# Mutating a minibinder against HypA

A phenylalanine on a β-strand marks this site on HypA, a hydrogenase maturation factor from Corynebacterium. Around it are hydrophobic strand and helix residues, with arginines at the margins.

Target sequence: MHEVALSEQVAAVARRAAGGRRVHSVRLRIGALRQVVPEPLAYAWEFTTAGTSLDGATLDVEWVPGRLRCPAGHESLMQGEFDVHCPRCGEVARIIGGEEFTVVDLSVSDSSGSPDSTGRPAPEEDA

Starting binder, 64 residues: QYESEGSAEFELSDGSEFRATWRFRELRPEPGDDRPYTIPLELTLDGAPVDPAEAFALALEAFQ

The two are predicted to dock like this:
């Protein structure tokens, strides 16, 4: 459910940043603790972008695993389940990674029927 | 070509707060070069809830 809303917002950012250019891909960085599921997100992205100016653009997601630091300073990666115990000492550890959410960048090209705006009738605005 | 860099704090509908940061940089290639190129954004939501959709919508309004 929220993957559709998320996809819509990412698409809106991509459209604004592209400014009429063709978008080939959008790169996200998402922490594992954000409770975003890969397959629903991929489906939602296709649903959101089909038939729009973003049709065919890929969503490239960097998943960041959950990371822990215990009171003794041991750092570890969370395993699949949300187990917050330090595997070395058993103490309850603090989450220090896995909550990222970043729209990292776009890959674009000048393809709106006017590859560049110099000396052509293209409608590319000055803004 | 232009660039926008910034940070702002927002209040969600439930009264909680989050911060958005960004480093948008638009650098067009030389005229006649139609190869794909990258536009960095680095739009980061910090402190947003697990479901970030409302936070993202608020940040987008400021981004406009």
């Amino acid at each position: 459910m929220h993957e559709v809303a998320l996809s819509e917002q990412v698409a809106a950012v991509a459209r604004r940043a592209a400014g009429g250019r063709r978008v080939h891909s959008v790169r996200l960085r998402i922490g594992a603790l954000r409770q975003v599921v890969p397959e629903p997100l991929a489906y939602a992205w296709e649903f959101t972008t089909a038939g729009t100016s973003l049709d065919g653009a890929t969503l490239d997601v960097e998943w960041v695993p959950g990371r822990l630091r215990c009171p003794a300073g041991h750092e570890s990666l969370m395993q699949g389940e949300f187990d917050v115990h330090c595997p070395r000492c058993g103490e309850v550890a603090r989450i220090i990674g896995g909550e990222e959410f970043t729209v990292v960048d776009l890959s674009v090209s000048d393809s709106s029927g006017s590859p560049d705006s110099t000396g052509r009738p293209a409608p590319e605005e000055d803004a | 070509q232009y660039e926008s860099e910034g940070s702002a704090e927002f209040e969600l509908s439930d009264g909680s707060e989050f911060r958005a940061t960004w480093r948008f940089r638009e650098l067009r290639p030389e005229p006649g070069d139609d190869r794909p190129y990258t536009i960095p954004l680095e739009l980061t939501l910090d402190g947003a809830p697990v479901d970030p959709a409302e936070a993202f919508a608020l940040a987008l309004e400021a981004f406009q």

The starting binder pairs its backbone with the target strand between Phe101 and Val108 and lays its helix against the target's helix. Each variant mutates the parent, the best binder so far. All structures and outcomes here come from computational prediction, with no experiment behind them.

## Leu41Phe + Glu42Gln

Leu41Phe + Glu42Gln reduces predicted binding. The ring at loop position 41 reaches target Val13 but gives up target Leu106, while Gln42 keeps the glutamate's backbone hydrogen bonds. Leucine may fit better between the target's helix and strand, though either mutation could be responsible.

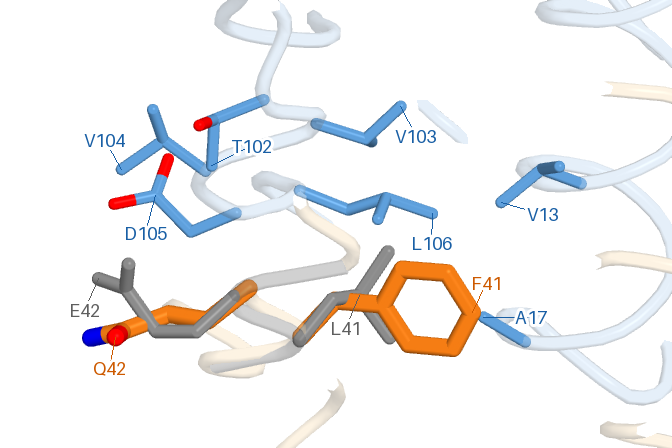
Leu41Phe + Glu42Gln near target Val13, Ala17 and Leu106, with old side chains gray, new ones orange and target residues blue. In every panel, a dashed line is a polar contact in that particular model; a bond that most other predictions lack is treated as absent in the text.

## Arg28Val + Leu43Phe

With Arg28Val + Leu43Phe, predicted binding is reduced. Loop position 28 loses its salt bridge to target Asp110, and strand position 43 loses its packing against target Val13. The binder shifts and sheds backbone bonds to target Val103 and Val104, suggesting that the ring disturbs strand pairing.

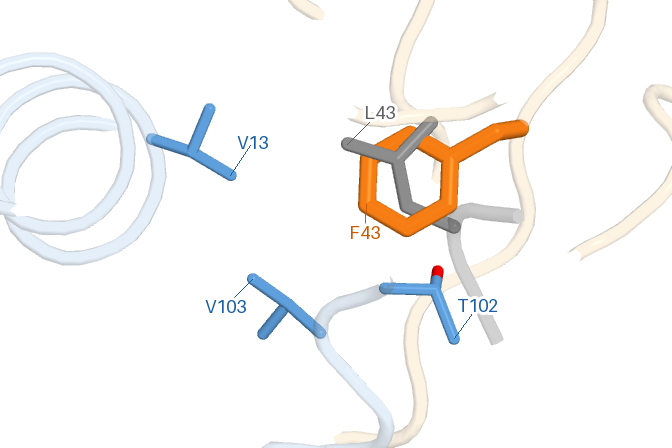
Leu43Phe beside target Val13, Thr102 and Val103.

## Leu41Phe + Leu43Glu

Leu41Phe + Leu43Glu sharply reduces predicted binding, and no reliable complex emerges. The parent's leucines meet a hydrophobic patch that includes target Val13, Ala17 and Leu106, where burying a glutamate's charge would probably be costly.

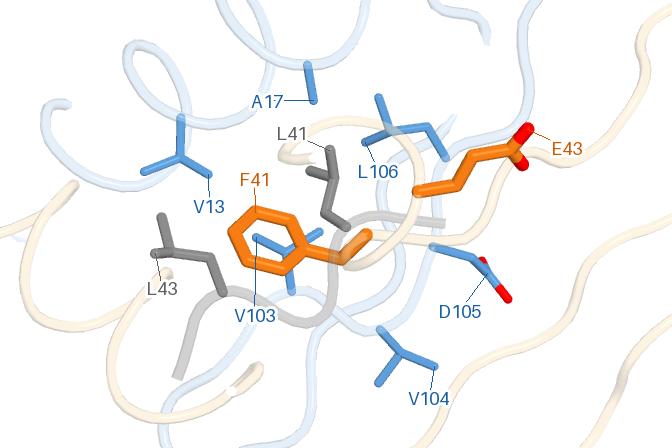
Leu41Phe + Leu43Glu with target Val13, Ala17, Val103 and Leu106.

## Ile39Met + Glu42Asn

Ile39Met + Glu42Asn leaves predicted binding essentially unchanged, so the parent stays. Methionine retains the contact with target Val108 and also reaches target Ala17. Both strand positions keep their backbone bonds, which may explain the tolerance.

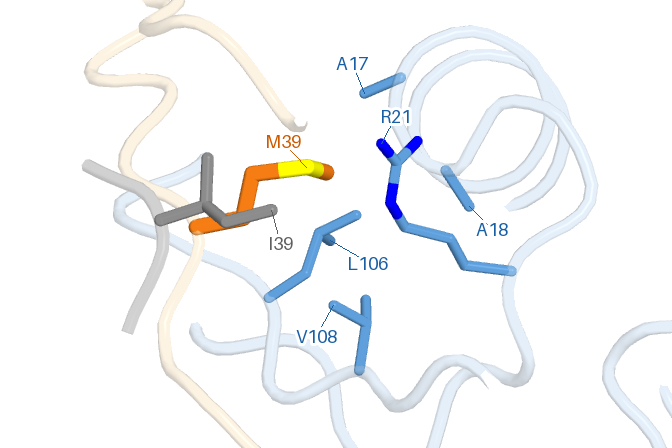
Ile39Met among target Ala17, Leu106 and Val108.

## Ala53Met + Phe56His

For the helix mutations Ala53Met + Phe56His, predicted binding is greatly reduced, and the binder cannot be placed with confidence. The parent's Ala53 only grazes HypA, but its Phe56 nestles among target Leu6, Val10, Val13, Phe101 and Val103. A smaller, polar histidine probably fills that pocket poorly.

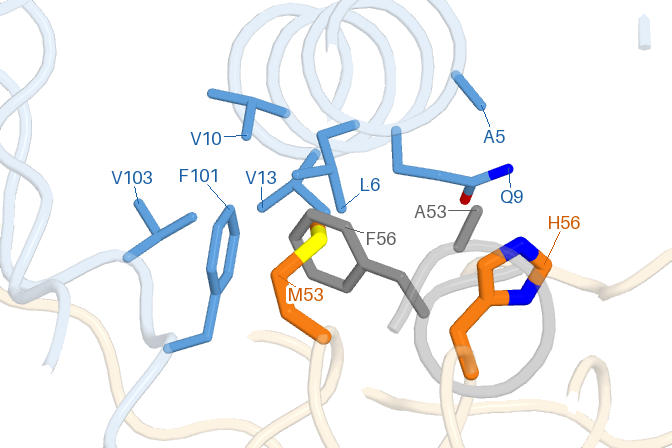
Ala53Met + Phe56His with target Ala5, Leu6, Val13 and Phe101.

## Phe56His + Leu60Met

Phe56His + Leu60Met also greatly reduces predicted binding, leaving the binder's position uncertain. In the parent, Leu60 extends the helix's hydrophobic face over target Ala12 and Val13. Histidine is the suspect shared with the previous variant, although it is never tested alone.

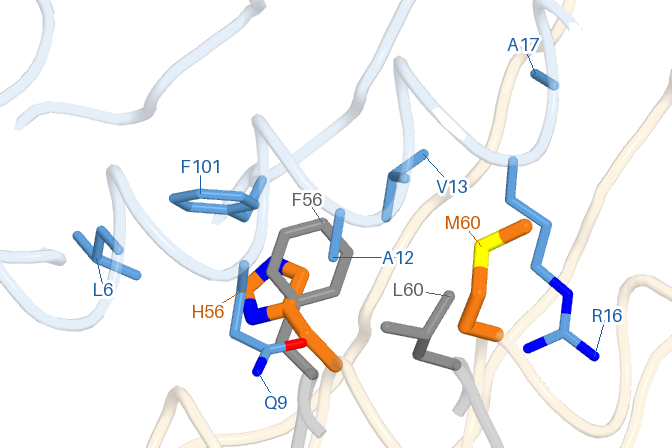
Phe56His + Leu60Met near target Leu6, Ala12, Val13 and Phe101.

## Leu43Ile + Pro49Asp

After Leu43Ile + Pro49Asp, predicted binding is reduced. Isoleucine, which branches nearer the backbone, keeps the strand bond to target Val103 but misses target Val13. The loop carrying Asp49 lets go of target Arg34, Gln35 and His2, and no steady salt bridge forms in return.

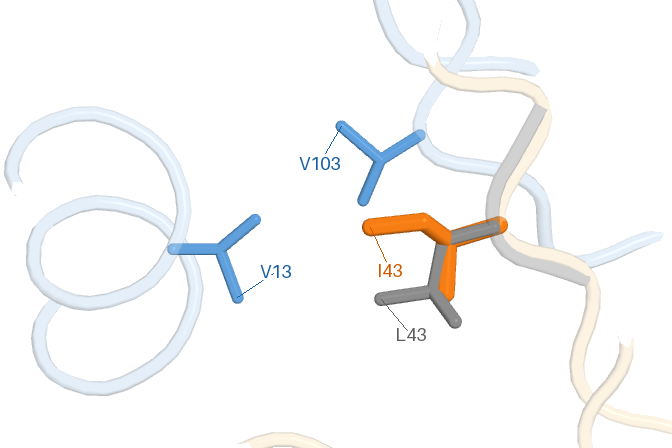
Leu43Ile beside target Val13 and Val103.

## Tyr37Leu + Val50Tyr + Leu60Tyr

Tyr37Leu + Val50Tyr + Leu60Tyr reduces predicted binding severely and yields no trustworthy pose. Leucine cannot replace the strand tyrosine's hydrogen bonds to target Arg21 and Asp110. The new tyrosines might also crowd target Gln35 and Val13, where smaller side chains sit in the parent.

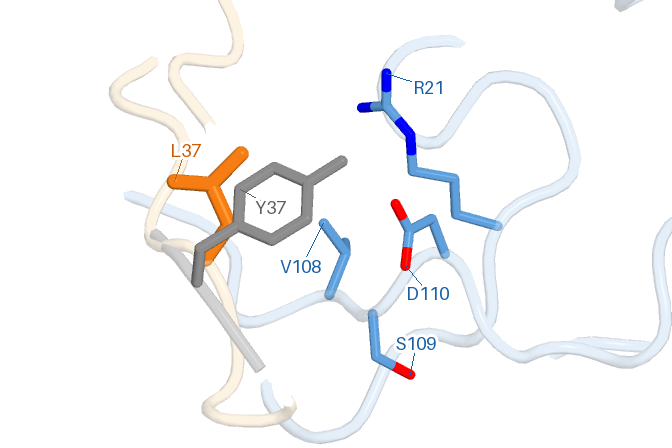
Tyr37Leu with target Arg21, Val108 and Asp110.

## Pro36Ile + Pro40Trp + Val50Ile

With Pro36Ile + Pro40Trp + Val50Ile, predicted binding is strongly reduced, and the model is too uncertain to show new contacts. The parent's Pro36 rests on target His24, while its Pro40 hardly meets HypA. Losing both rigid prolines may loosen the segment that pairs with the target strand.

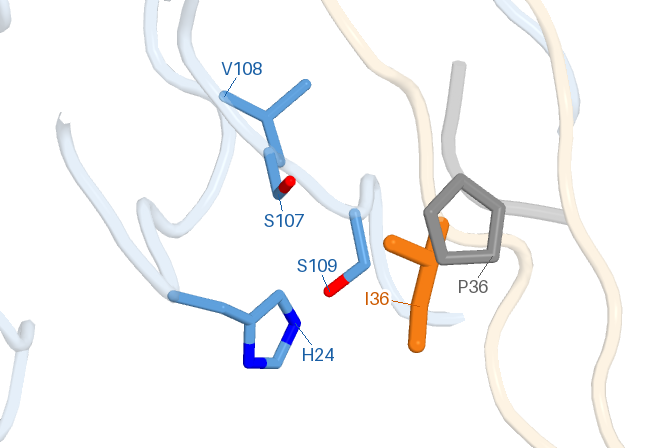
Pro36Ile near target His24 and Ser107.

## Arg35Tyr + Ala48Gln

The loop mutations Arg35Tyr + Ala48Gln greatly reduce predicted binding, and no dependable pose remains. In the parent, Arg35 only brushes target Val108 and Ser109, and Ala48 bonds to target Arg34 through its backbone. These contacts do not explain so large a loss.

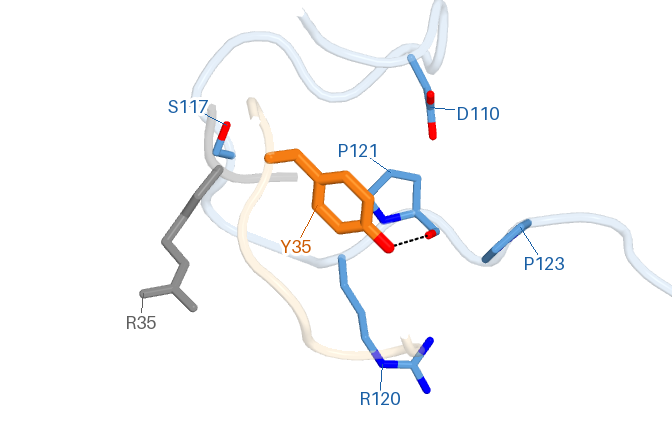
Arg35Tyr with target Asp110, Ser117 and Arg120.

## Glu26Asp + Pro49Phe

Glu26Asp + Pro49Phe improves predicted binding, and this variant becomes the parent. The shorter strand aspartate keeps the salt bridge to target Arg21. Binder Phe49 lies against target Arg34, which gains a bond to the backbone of binder Gly47, while contacts with target Gln35 and His2 lapse. Aromatic rings suit arginine's flat, charged group, a plausible source of the gain, but the mutations are not separated.

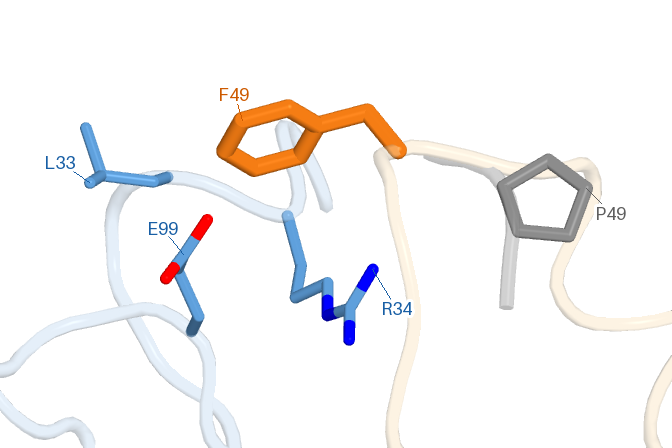
Pro49Phe beside target Leu33, Arg34 and Glu99.

## Phe24Ile + Asp46Pro + Phe49Pro

Under Phe24Ile + Asp46Pro + Phe49Pro, predicted binding is reduced. Strand position 24 loses target Ala17, and the restored Pro49 only skims target Arg34, so the missing rings may account for the decline. Position 46 has no lasting target contact before or after.

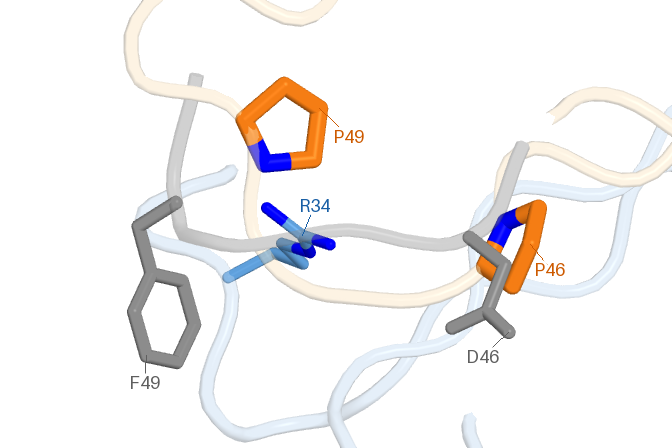
Asp46Pro + Phe49Pro near target Arg34, with the old binder overlaid on the new pose.

## Ile39Phe + Leu45Thr + Phe49Trp

Ile39Phe + Leu45Thr + Phe49Trp reduces predicted binding. Binder Phe39 adds packing against target Ala17 and Leu106, but Thr45 retains only its backbone bond to target Phe101, and Trp49 trades target Arg34 for Leu33. The lost packing may outweigh what is added.

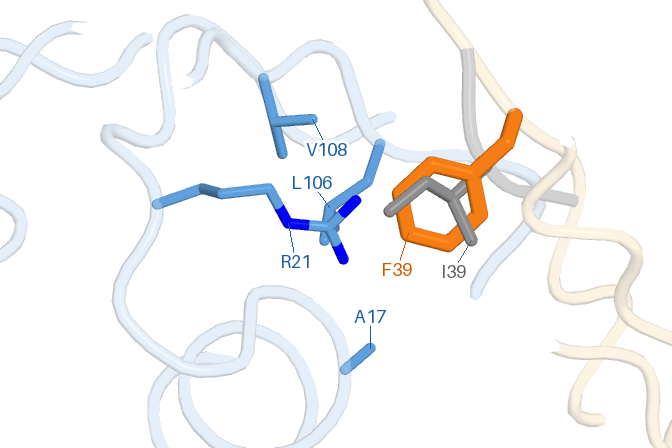
Ile39Phe among target Ala17, Leu106 and Val108.

## Phe10Leu + Glu42Asp

With Phe10Leu + Glu42Asp, predicted binding is improved, and both mutations carry forward. Position 10, in the binder's first strand, has no steady target contact either way, and Asp42 keeps the same backbone bonds. Binder Leu41 even loses packing against target Ala17 and Leu106, so the contacts leave this gain unexplained.

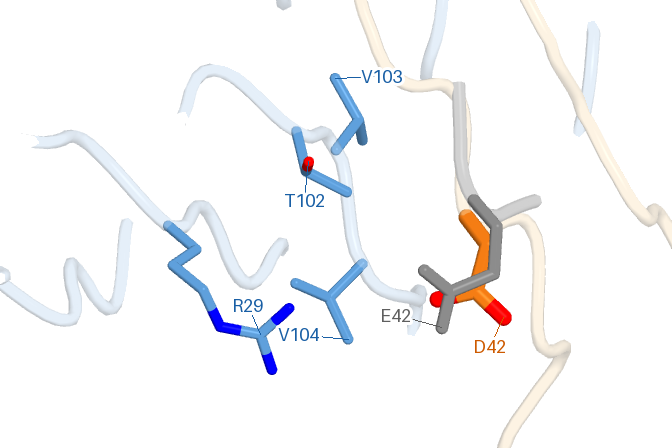
Glu42Asp with target Arg29, Thr102, Val103 and Val104.

## Leu45Tyr + Leu60Asp

Leu45Tyr + Leu60Asp sharply reduces predicted binding. Tyrosine preserves the contacts with target Phe101. Aspartate forms a salt bridge with target Arg16 but abandons leucine's packing against target Ala12 and Val13, suggesting that a charge pair is a poor substitute for hydrophobic cover here.

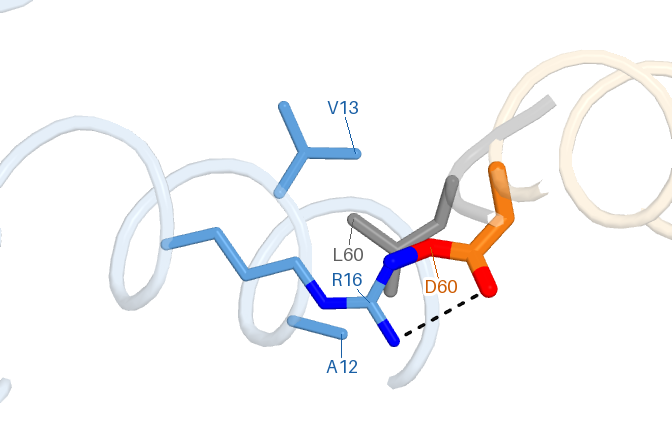
Leu60Asp beside target Ala12, Val13 and Arg16.

## Asp33Ser + Arg35Glu

For Asp33Ser + Arg35Glu, predicted binding is about unchanged, and neither mutation is kept. Both loop positions stay at the fringe of the interface. Binder Arg28 regains its salt bridge to target Asp110 without evident benefit.

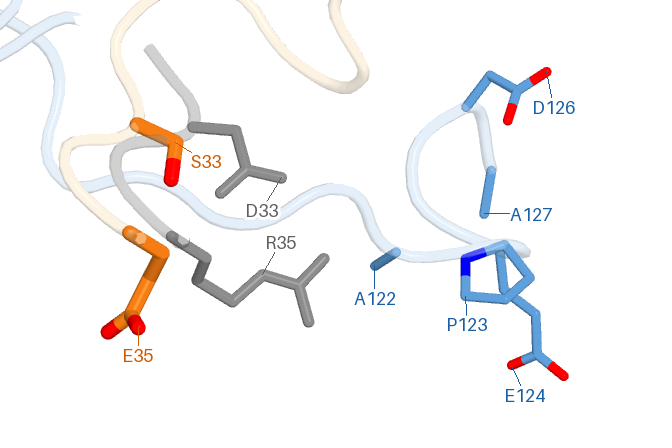
Asp33Ser + Arg35Glu with target Pro123, Glu124 and Asp126.

## Asp42Leu + Val50Thr + Ala53Leu

Asp42Leu + Val50Thr + Ala53Leu improves predicted binding, giving a new parent. Binder Leu42 adds packing against target Val104 to its backbone bonds, while Thr50 makes only glancing contact. Where Ala53 meets just target Ala5, leucine also reaches target His2 and Leu6 and makes a backbone hydrogen bond to target Gln9. Broader hydrophobic contact probably outweighs some packing lost elsewhere, though no single mutation can be credited.

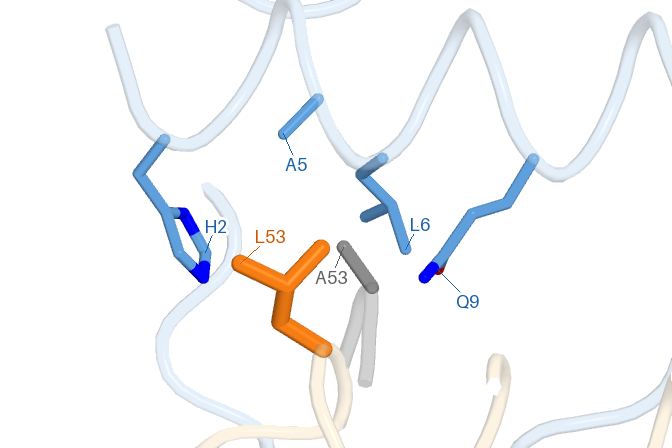
Ala53Leu among target His2, Ala5, Leu6 and Gln9.

## Gly6Ile + Pro36Gln

After Gly6Ile + Pro36Gln, predicted binding is greatly reduced. Binder Gln36 adds hydrogen bonds to target His24 and Ser107, and strand position 6 stays off the interface, so the contacts do not account for the loss. Replacing a glycine and a proline may instead disturb the binder's own fold.

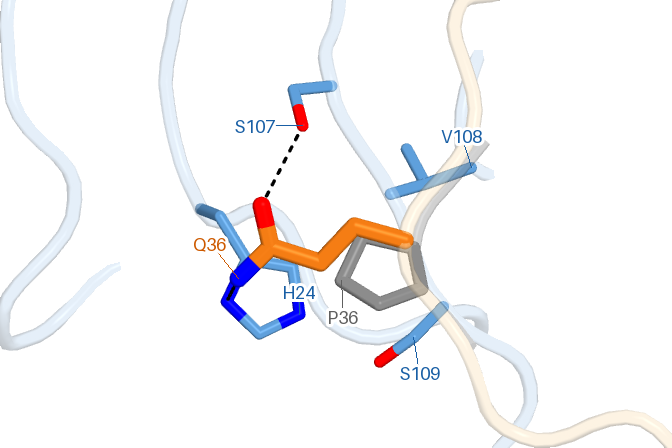
Pro36Gln near target His24 and Ser107.

## The final design

The best design carries Phe10Leu + Glu26Asp + Glu42Leu + Pro49Phe + Val50Thr + Ala53Leu. Its predicted binding is greatly improved over the start, and its interface is modelled with confidence.

Final sequence: QYESEGSAELELSDGSEFRATWRFRDLRPEPGDDRPYTIPLLLTLDGAFTDPLEAFALALEAFQ

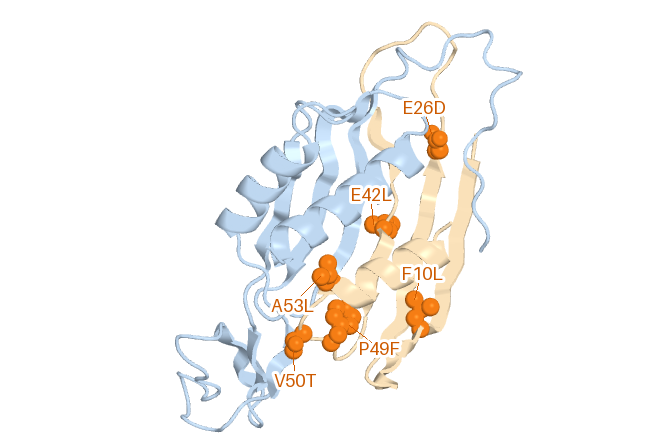
The final complex, with the target pale blue, the binder pale orange and side chains that differ from the start as orange spheres.

## What HypA wants from a binder

The predictions favor backbone pairing from binder Tyr37 to Leu45 along the target strand. Tyrosine at 37 hydrogen-bonds to target Arg21, and leucines are preferred at 41, 43 and 45. Position 39 accepts isoleucine or methionine, and 42 tolerates several side chains, with leucine adding cover for target Val104.

On the binder helix, they favor a hydrophobic stripe of Leu53, Phe56 and Leu60, facing target Leu6, Val13 and Phe101. At the margins, they favor an acidic residue at 26 for target Arg21 and phenylalanine at 49 for target Arg34.

Because mutations always come in groups, these preferences are inferences. With that caution, the predictions argue against polar replacements at binder positions 56 and 60, a ring or charge at 43, phenylalanine at 41 and loss of Pro36, even when a new salt bridge or hydrogen bond appears in exchange.